# Reading a minibinder interface on a SnoaL-like protein

The starting design is a 92-residue minibinder that rests mainly its second and fourth helices against a SnoaL-like domain-containing protein from Sphingomonadaceae. All structures and binding effects described here are computed, not measured.

Target sequence: MTVSGLTDREQIYDLKVRYGRAVDTYDTDLMRSCFTEGATWRYDPIGGEGQLMRGWDEFSIFWAQMQEPMQCTHQFTNFTFDIQGDDAAYSCLLLAQHWPRDADFAGGKVPLFTVGGRYDSRARRTKSGWRIYEHRETTLWECGEAGAIWGQSG

Starting binder: DEPELLEEFEELLEEFFERHDFGGGSFFFIVMNIFALLIKFLFKDDVDDDELEELIELLIRYFKDKGARGVEEVEYSLERFLRNFKKFKERR

Binder helix 2 lays mostly nonpolar side chains against target residues including Ile61, Phe62, Met66 and Trp150. Helix 4 adds packing on target Ile61 and hydrogen bonds to Gln65. Each step makes substitutions in the working design, the best binder so far.

## 1. I39N

Binder Ile39, in helix 2, packs against target Glu58, Ile61 and Phe62. Is predicted binding lower or higher after I39N?

Prediction: Much lower. Asn39 hydrogen-bonds to the target's Glu58 backbone but leaves Ile61 and Phe62. That bond probably cannot repay the lost hydrophobic packing.

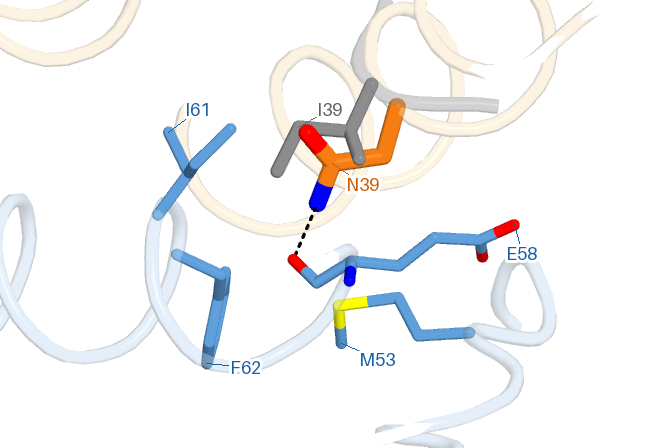
I39N, with the old side chain gray, the new one orange, and target Met53, Glu58, Ile61 and Phe62 blue. Here and below, any dashes link polar atoms that lie close in one sampled model; the discussion ignores those that don't recur across predictions.

## 2. F43N, R80E, F88A

Binder Phe43 and Phe88 both touch target Asp57 and Ile61, while Arg80 hydrogen-bonds to the target's Trp150 backbone. Does this variant improve modelled binding?

Prediction: No, a large regression. Asn43 and Glu80 only graze the target, and Ala88 keeps just Ile61. Losing two rings and a hydrogen bond plausibly hurts, though the effects cannot be separated.

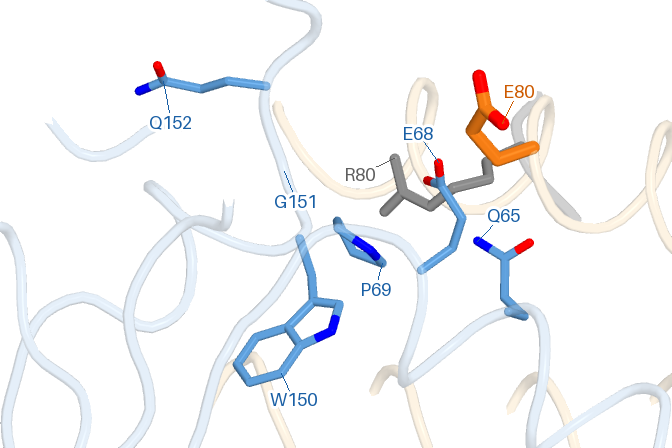
R80E near target Gln65, Glu68, Pro69 and Trp150.

## 3. K40V

Binder Lys40, in helix 2, only brushes target Gln51. A quick check on K40V: predicted gain, loss, or wash?

Prediction: Gain, and K40V enters the working design. Val40 nestles against target Gln51 and Met53. A compact nonpolar group likely suits the methionine better than a flexible, charged one.

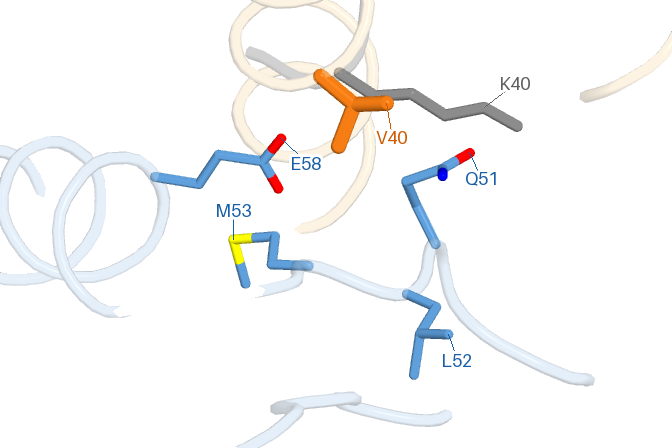
K40V beside target Gln51 and Met53.

## 4. V40E, F43Y, E73H

Binder Val40 touches target Gln51 and Met53, Phe43 covers target Asp57, Glu58 and Ile61, and Glu73 meets target Gly147 and Gly151. Would you expect these substitutions to destabilise the complex?

Prediction: Yes, it is likely much less stable. His73 adds a hydrogen bond to the target's Gly151 backbone, but Glu40 loses Met53 and Tyr43 loses Ile61. The lost nonpolar contacts may outweigh the new bond.

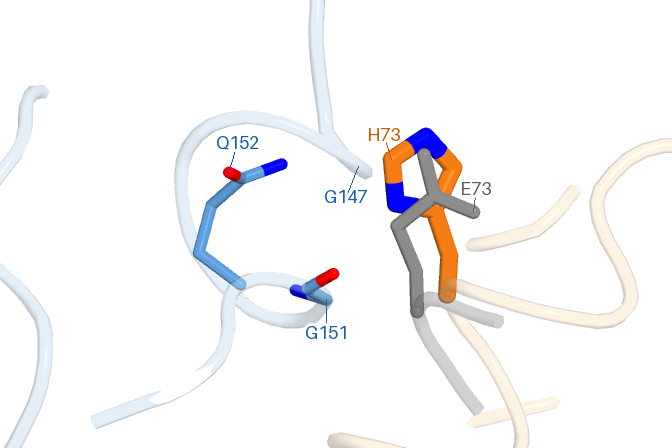
E73H beside target Gly147, Gly151 and Gln152.

## 5. L37F, R80H, F81M

Binder Leu37 touches target Gln51. In helix 4, Arg80 meets target Pro69, and Phe81 lies against target Ile61 and Gln65. Is computed binding preserved, improved, or reduced?

Prediction: Sharply reduced. All three new side chains make only glancing contact, suggesting a looser fit along both helices.

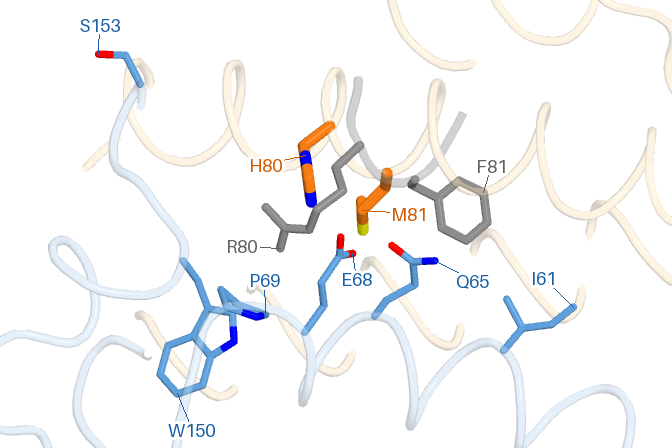
R80H and F81M near target Ile61, Gln65, Glu68 and Pro69.

## 6. F43M

Binder Phe43, in helix 2, spans target Asp57, Glu58 and Ile61. Is predicted binding lower or higher after F43M?

Prediction: Neither; it is essentially the same, and Phe43 stays. Met43 touches only target Glu58, so a long nonpolar side chain apparently serves without reproducing every contact of the ring.

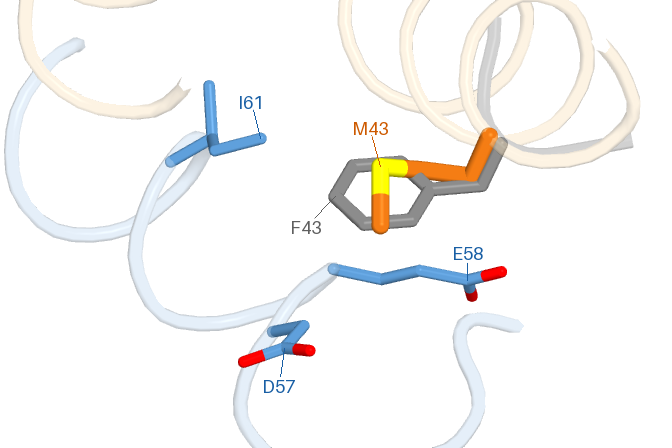
F43M beside target Asp57, Glu58 and Ile61.

## 7. N33H, F81N

Binder Asn33, in helix 2, hydrogen-bonds to the target backbone at Tyr43 and Gln51. Binder Phe81 rests on target Ile61 and Gln65. Does this pair improve modelled binding?

Prediction: No, a severe regression. The binder cannot be placed reliably, so its new contacts are unknown. Crowding at position 33 or lost packing at 81 could be responsible.

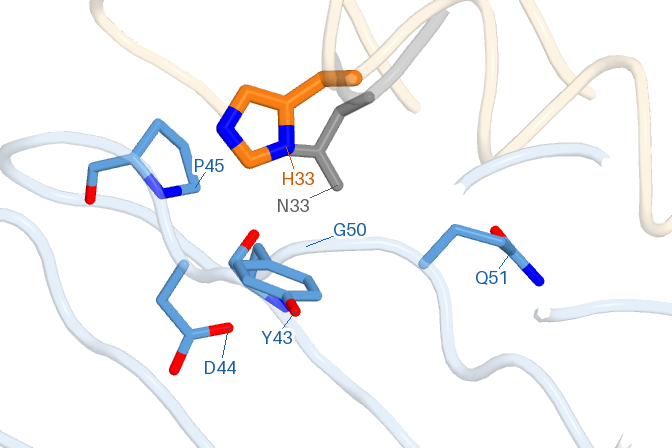
N33H near target Tyr43, Pro45, Gly50 and Gln51.

## 8. F29V, N33K, F81Y

Binder Phe29, in helix 2, contacts target Pro45, Val115 and Thr139. Binder Asn33 holds the target backbone, and Phe81 meets target Ile61 and Gln65. Is the expected result a gain, loss, or wash?

Prediction: A heavy loss. No dependable bound arrangement emerges, so contacts cannot explain it. As in step 7, positions 33 and 81 change together, and neither can be singled out.

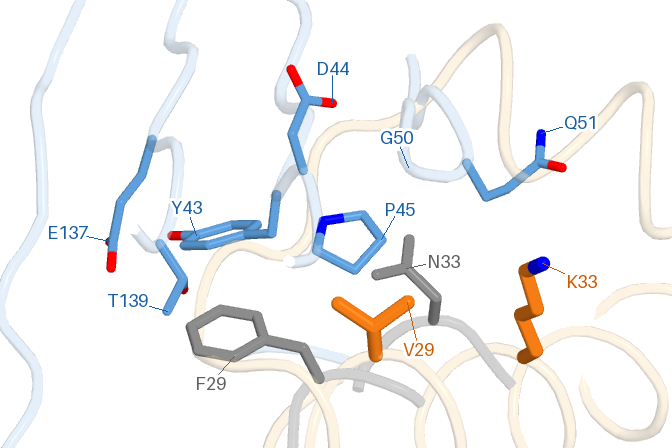
F29V and N33K, overlaid on the earlier design's pose, near target Tyr43, Pro45, Gln51 and Thr139.

## 9. N33D

Besides its two hydrogen bonds, binder Asn33 touches target Gly50. Would you expect N33D to destabilise the complex?

Prediction: No, stability likely stays about the same, and Asn33 is retained. Asp33 keeps target Gly50 and the Gln51 backbone bond but drops the bond to Tyr43. Its similar size and shape probably make it acceptable.

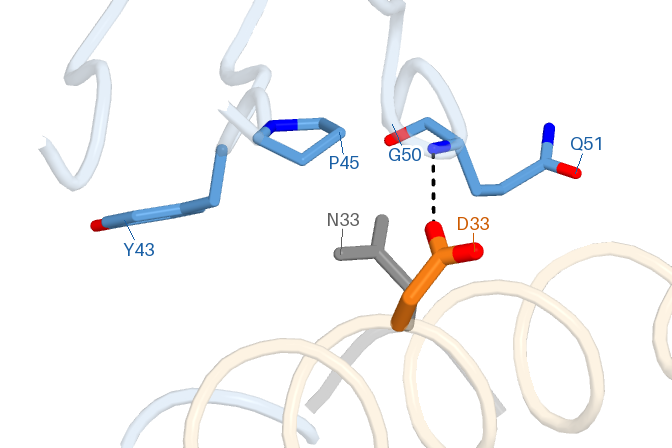
N33D beside target Tyr43, Gly50 and Gln51.

## 10. N33Y

Binder Asn33 sits against target Tyr43, Gly50 and Gln51. Is predicted binding preserved, improved, or reduced following N33Y?

Prediction: Greatly reduced, with no trustworthy placement of the binder. This lone substitution suggests that the site has little room for bulk, which would also fit histidine and lysine in steps 7 and 8.

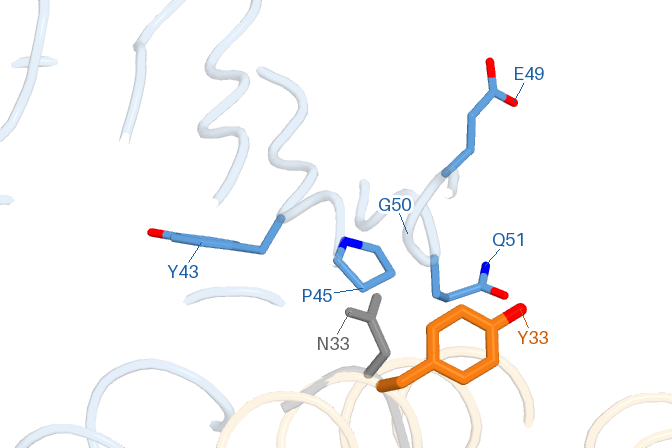
N33Y, overlaid on the earlier design's pose, near target Tyr43, Gly50 and Gln51.

## 11. I39V

Binder Ile39 lies among target Glu58, Ile61 and Phe62. Is computed binding lower or higher after I39V?

Prediction: Lower. Val39 keeps all three partners, so these contacts alone do not explain the drop. With one carbon fewer, valine may fill the space less snugly.

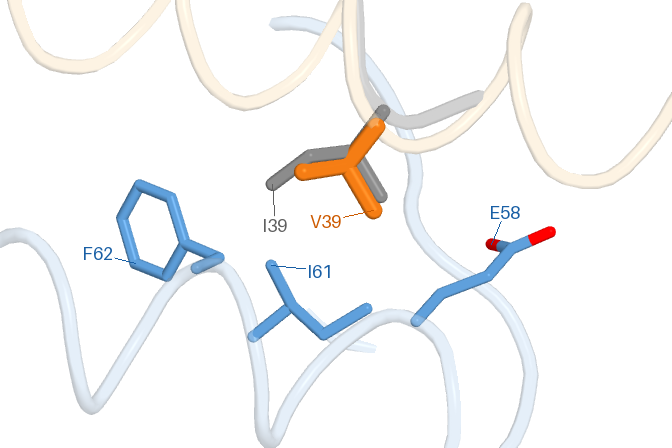
I39V beside target Glu58, Ile61 and Phe62.

## 12. S77Q

Binder Ser77, in helix 4, hydrogen-bonds to the target's Trp150 backbone and, through its own backbone, to target Gln65. Does S77Q improve modelled binding?

Prediction: No; it is about level, and Ser77 stays. Gln77 exchanges the Trp150 bond for a second bond to target Gln65, apparently an even trade.

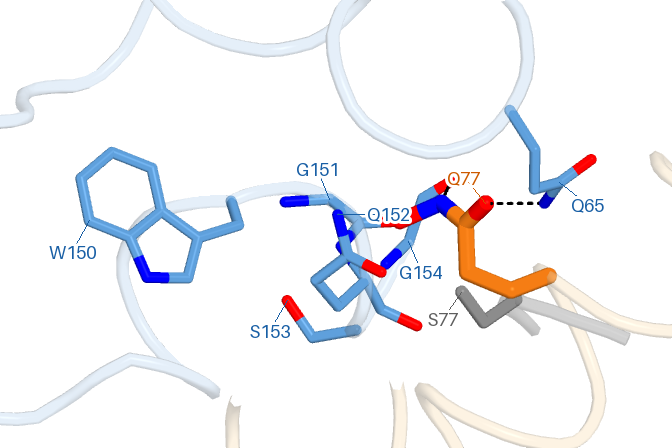
S77Q near target Gln65 and Trp150.

## 13. F29N, A36R

In helix 2, binder Phe29 touches target Pro45, Val115 and Thr139, while Ala36 faces target Gln51, Met53 and Phe62. Predicted gain, loss, or wash?

Prediction: Loss. Asn29 keeps only target Pro45. Arg36 hydrogen-bonds to the target's Tyr43 backbone, while binder Met32 and Asn33 lose their contacts with that residue. Arginine may displace its neighbours, though its effect is not isolated.

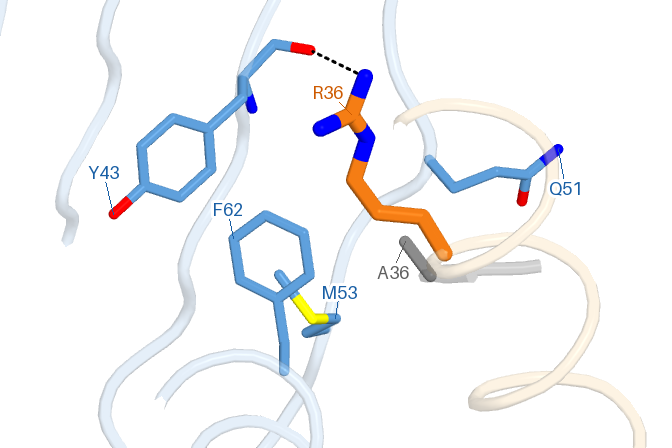
A36R among target Tyr43, Gln51, Met53 and Phe62.

## 14. G24K, R92K

Binder loop residues Gly24 and Arg92 make no lasting target contact in the working design. Would you expect G24K with R92K to destabilise the complex?

Prediction: No, it is likely stabilised, and both are carried forward. Neither lysine touches the target consistently, so the cause is unclear. The benefit may be indirect, since binder Arg83 gains a salt bridge to target Glu68 and binder Glu73 reaches target Trp150.

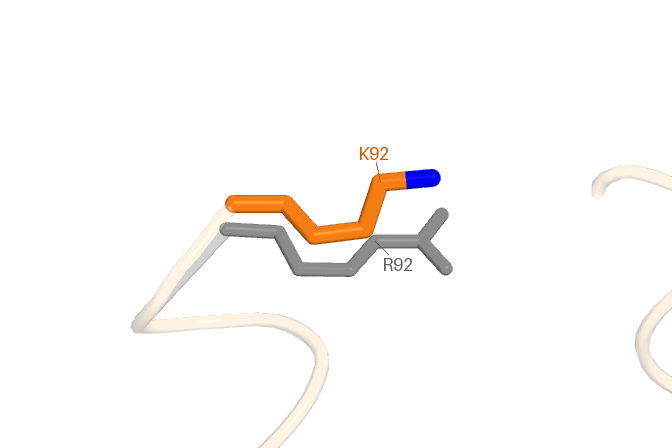
R92K, with no target residue close enough to draw.

## 15. G25N, F29T, S77Q

Binder Gly25, in a loop, has no regular partner. Binder Phe29 now touches target Asp44 and Pro45, and Ser77 bonds to target Gln65 and Trp150. Is predicted binding preserved, improved, or reduced?

Prediction: Improved, and all three join the working design. Asn25 lies against target Pro45 and hydrogen-bonds to the Ile46 backbone. Thr29 keeps target Pro45 and bonds to Glu142, while Gln77 bonds to target Gln65 and leans on Trp150. S77Q alone is neutral in step 12, so the other two plausibly contribute, though neither is tested separately.

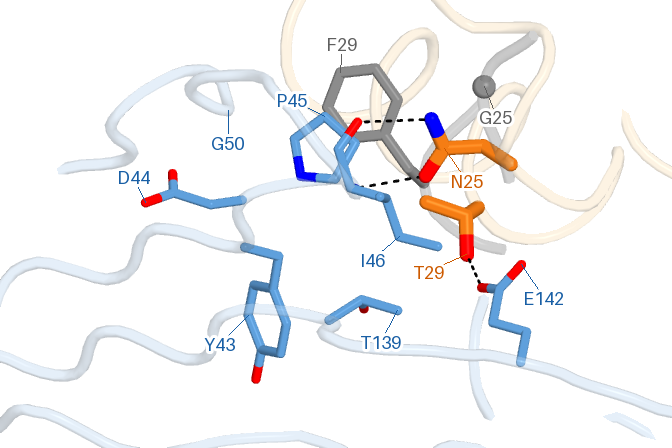
F29T and G25N near target Pro45, Ile46 and Glu142.

## 16. F35Y, A36V, F43V

Along helix 2, binder Phe35 meets target Gln65, Ala36 faces target Gln51, Met53 and Phe62, and Phe43 covers target Asp57, Glu58 and Ile61. Is modelled binding lower or higher after these substitutions?

Prediction: Much lower. Tyr35 adds a hydrogen bond to target Gln65 and Val36 keeps its partners, but Val43 retains only target Glu58. Lost packing at 43, crowding at 36 or burial of the new hydroxyl could each contribute.

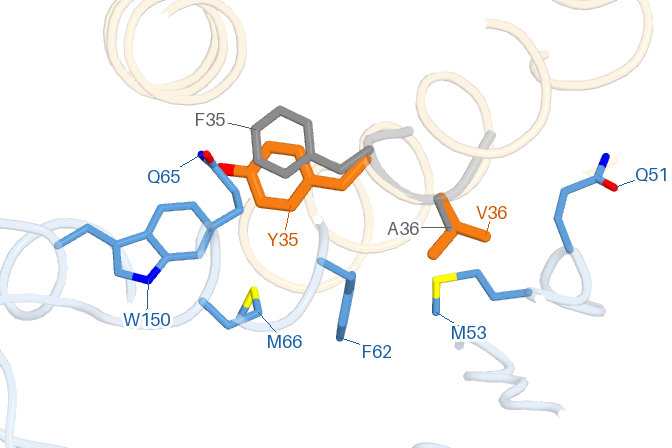
A36V and F35Y near target Met53, Phe62, Gln65 and Met66.

## 17. F43V

Binder Phe43 still rests on target Asp57, Glu58 and Ile61. Does F43V alone improve predicted binding?

Prediction: No, a regression. Val43 touches only target Glu58, as the tolerated methionine does, so the difference may lie in valine's shorter reach or poorer fit in a helix. The drop is smaller than in step 16, suggesting that F35Y, A36V or both add to the cost there.

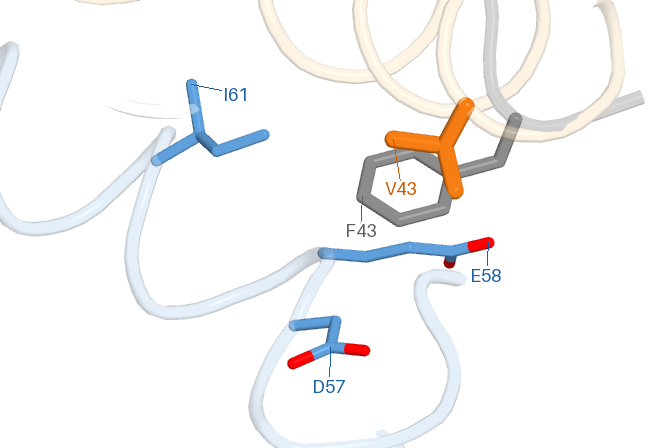
F43V beside target Asp57, Glu58 and Ile61.

## What this target wants from a binder

The best design carries G24K, G25N, F29T, K40V, S77Q and R92K, and is predicted to bind far better than the start, with a confidently modelled interface.

Final binder: DEPELLEEFEELLEEFFERHDFGKNSFFTIVMNIFALLIVFLFKDDVDDDELEELIELLIRYFKDKGARGVEEVEYQLERFLRNFKKFKERK

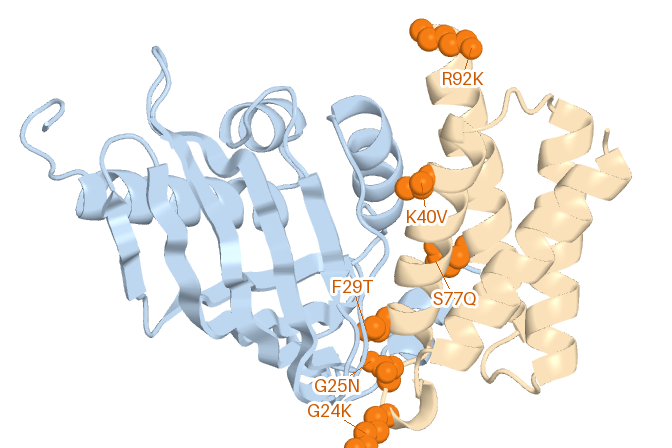
The final complex, with the target pale blue, the binder pale orange, and side chains that differ from the start as orange spheres.

The predictions favor a nonpolar face on binder helix 2 against target Met53, Ile61 and Phe62: isoleucine at 39, valine at 40, phenylalanine or methionine at 43, and probably alanine at 36. Binder Phe27, Phe28 and Met32, never varied, pack around target Trp150. On helix 4, Phe81, Phe85 and Phe88 cover target Ile61, while Gln77 bonds to target Gln65 and Arg80 pairs with target Glu68.

Small polar side chains are favored near the target's Tyr43–Gln51 stretch: asparagine or aspartate at binder position 33, and probably Asn25 with Thr29. The predictions argue against bulk at 33, a shorter or polar residue at 39, and valine at 43. Combined substitutions also caution against charge at 40 and removing the helix 4 rings. New hydrogen bonds appear most useful when the surrounding hydrophobic packing stays intact.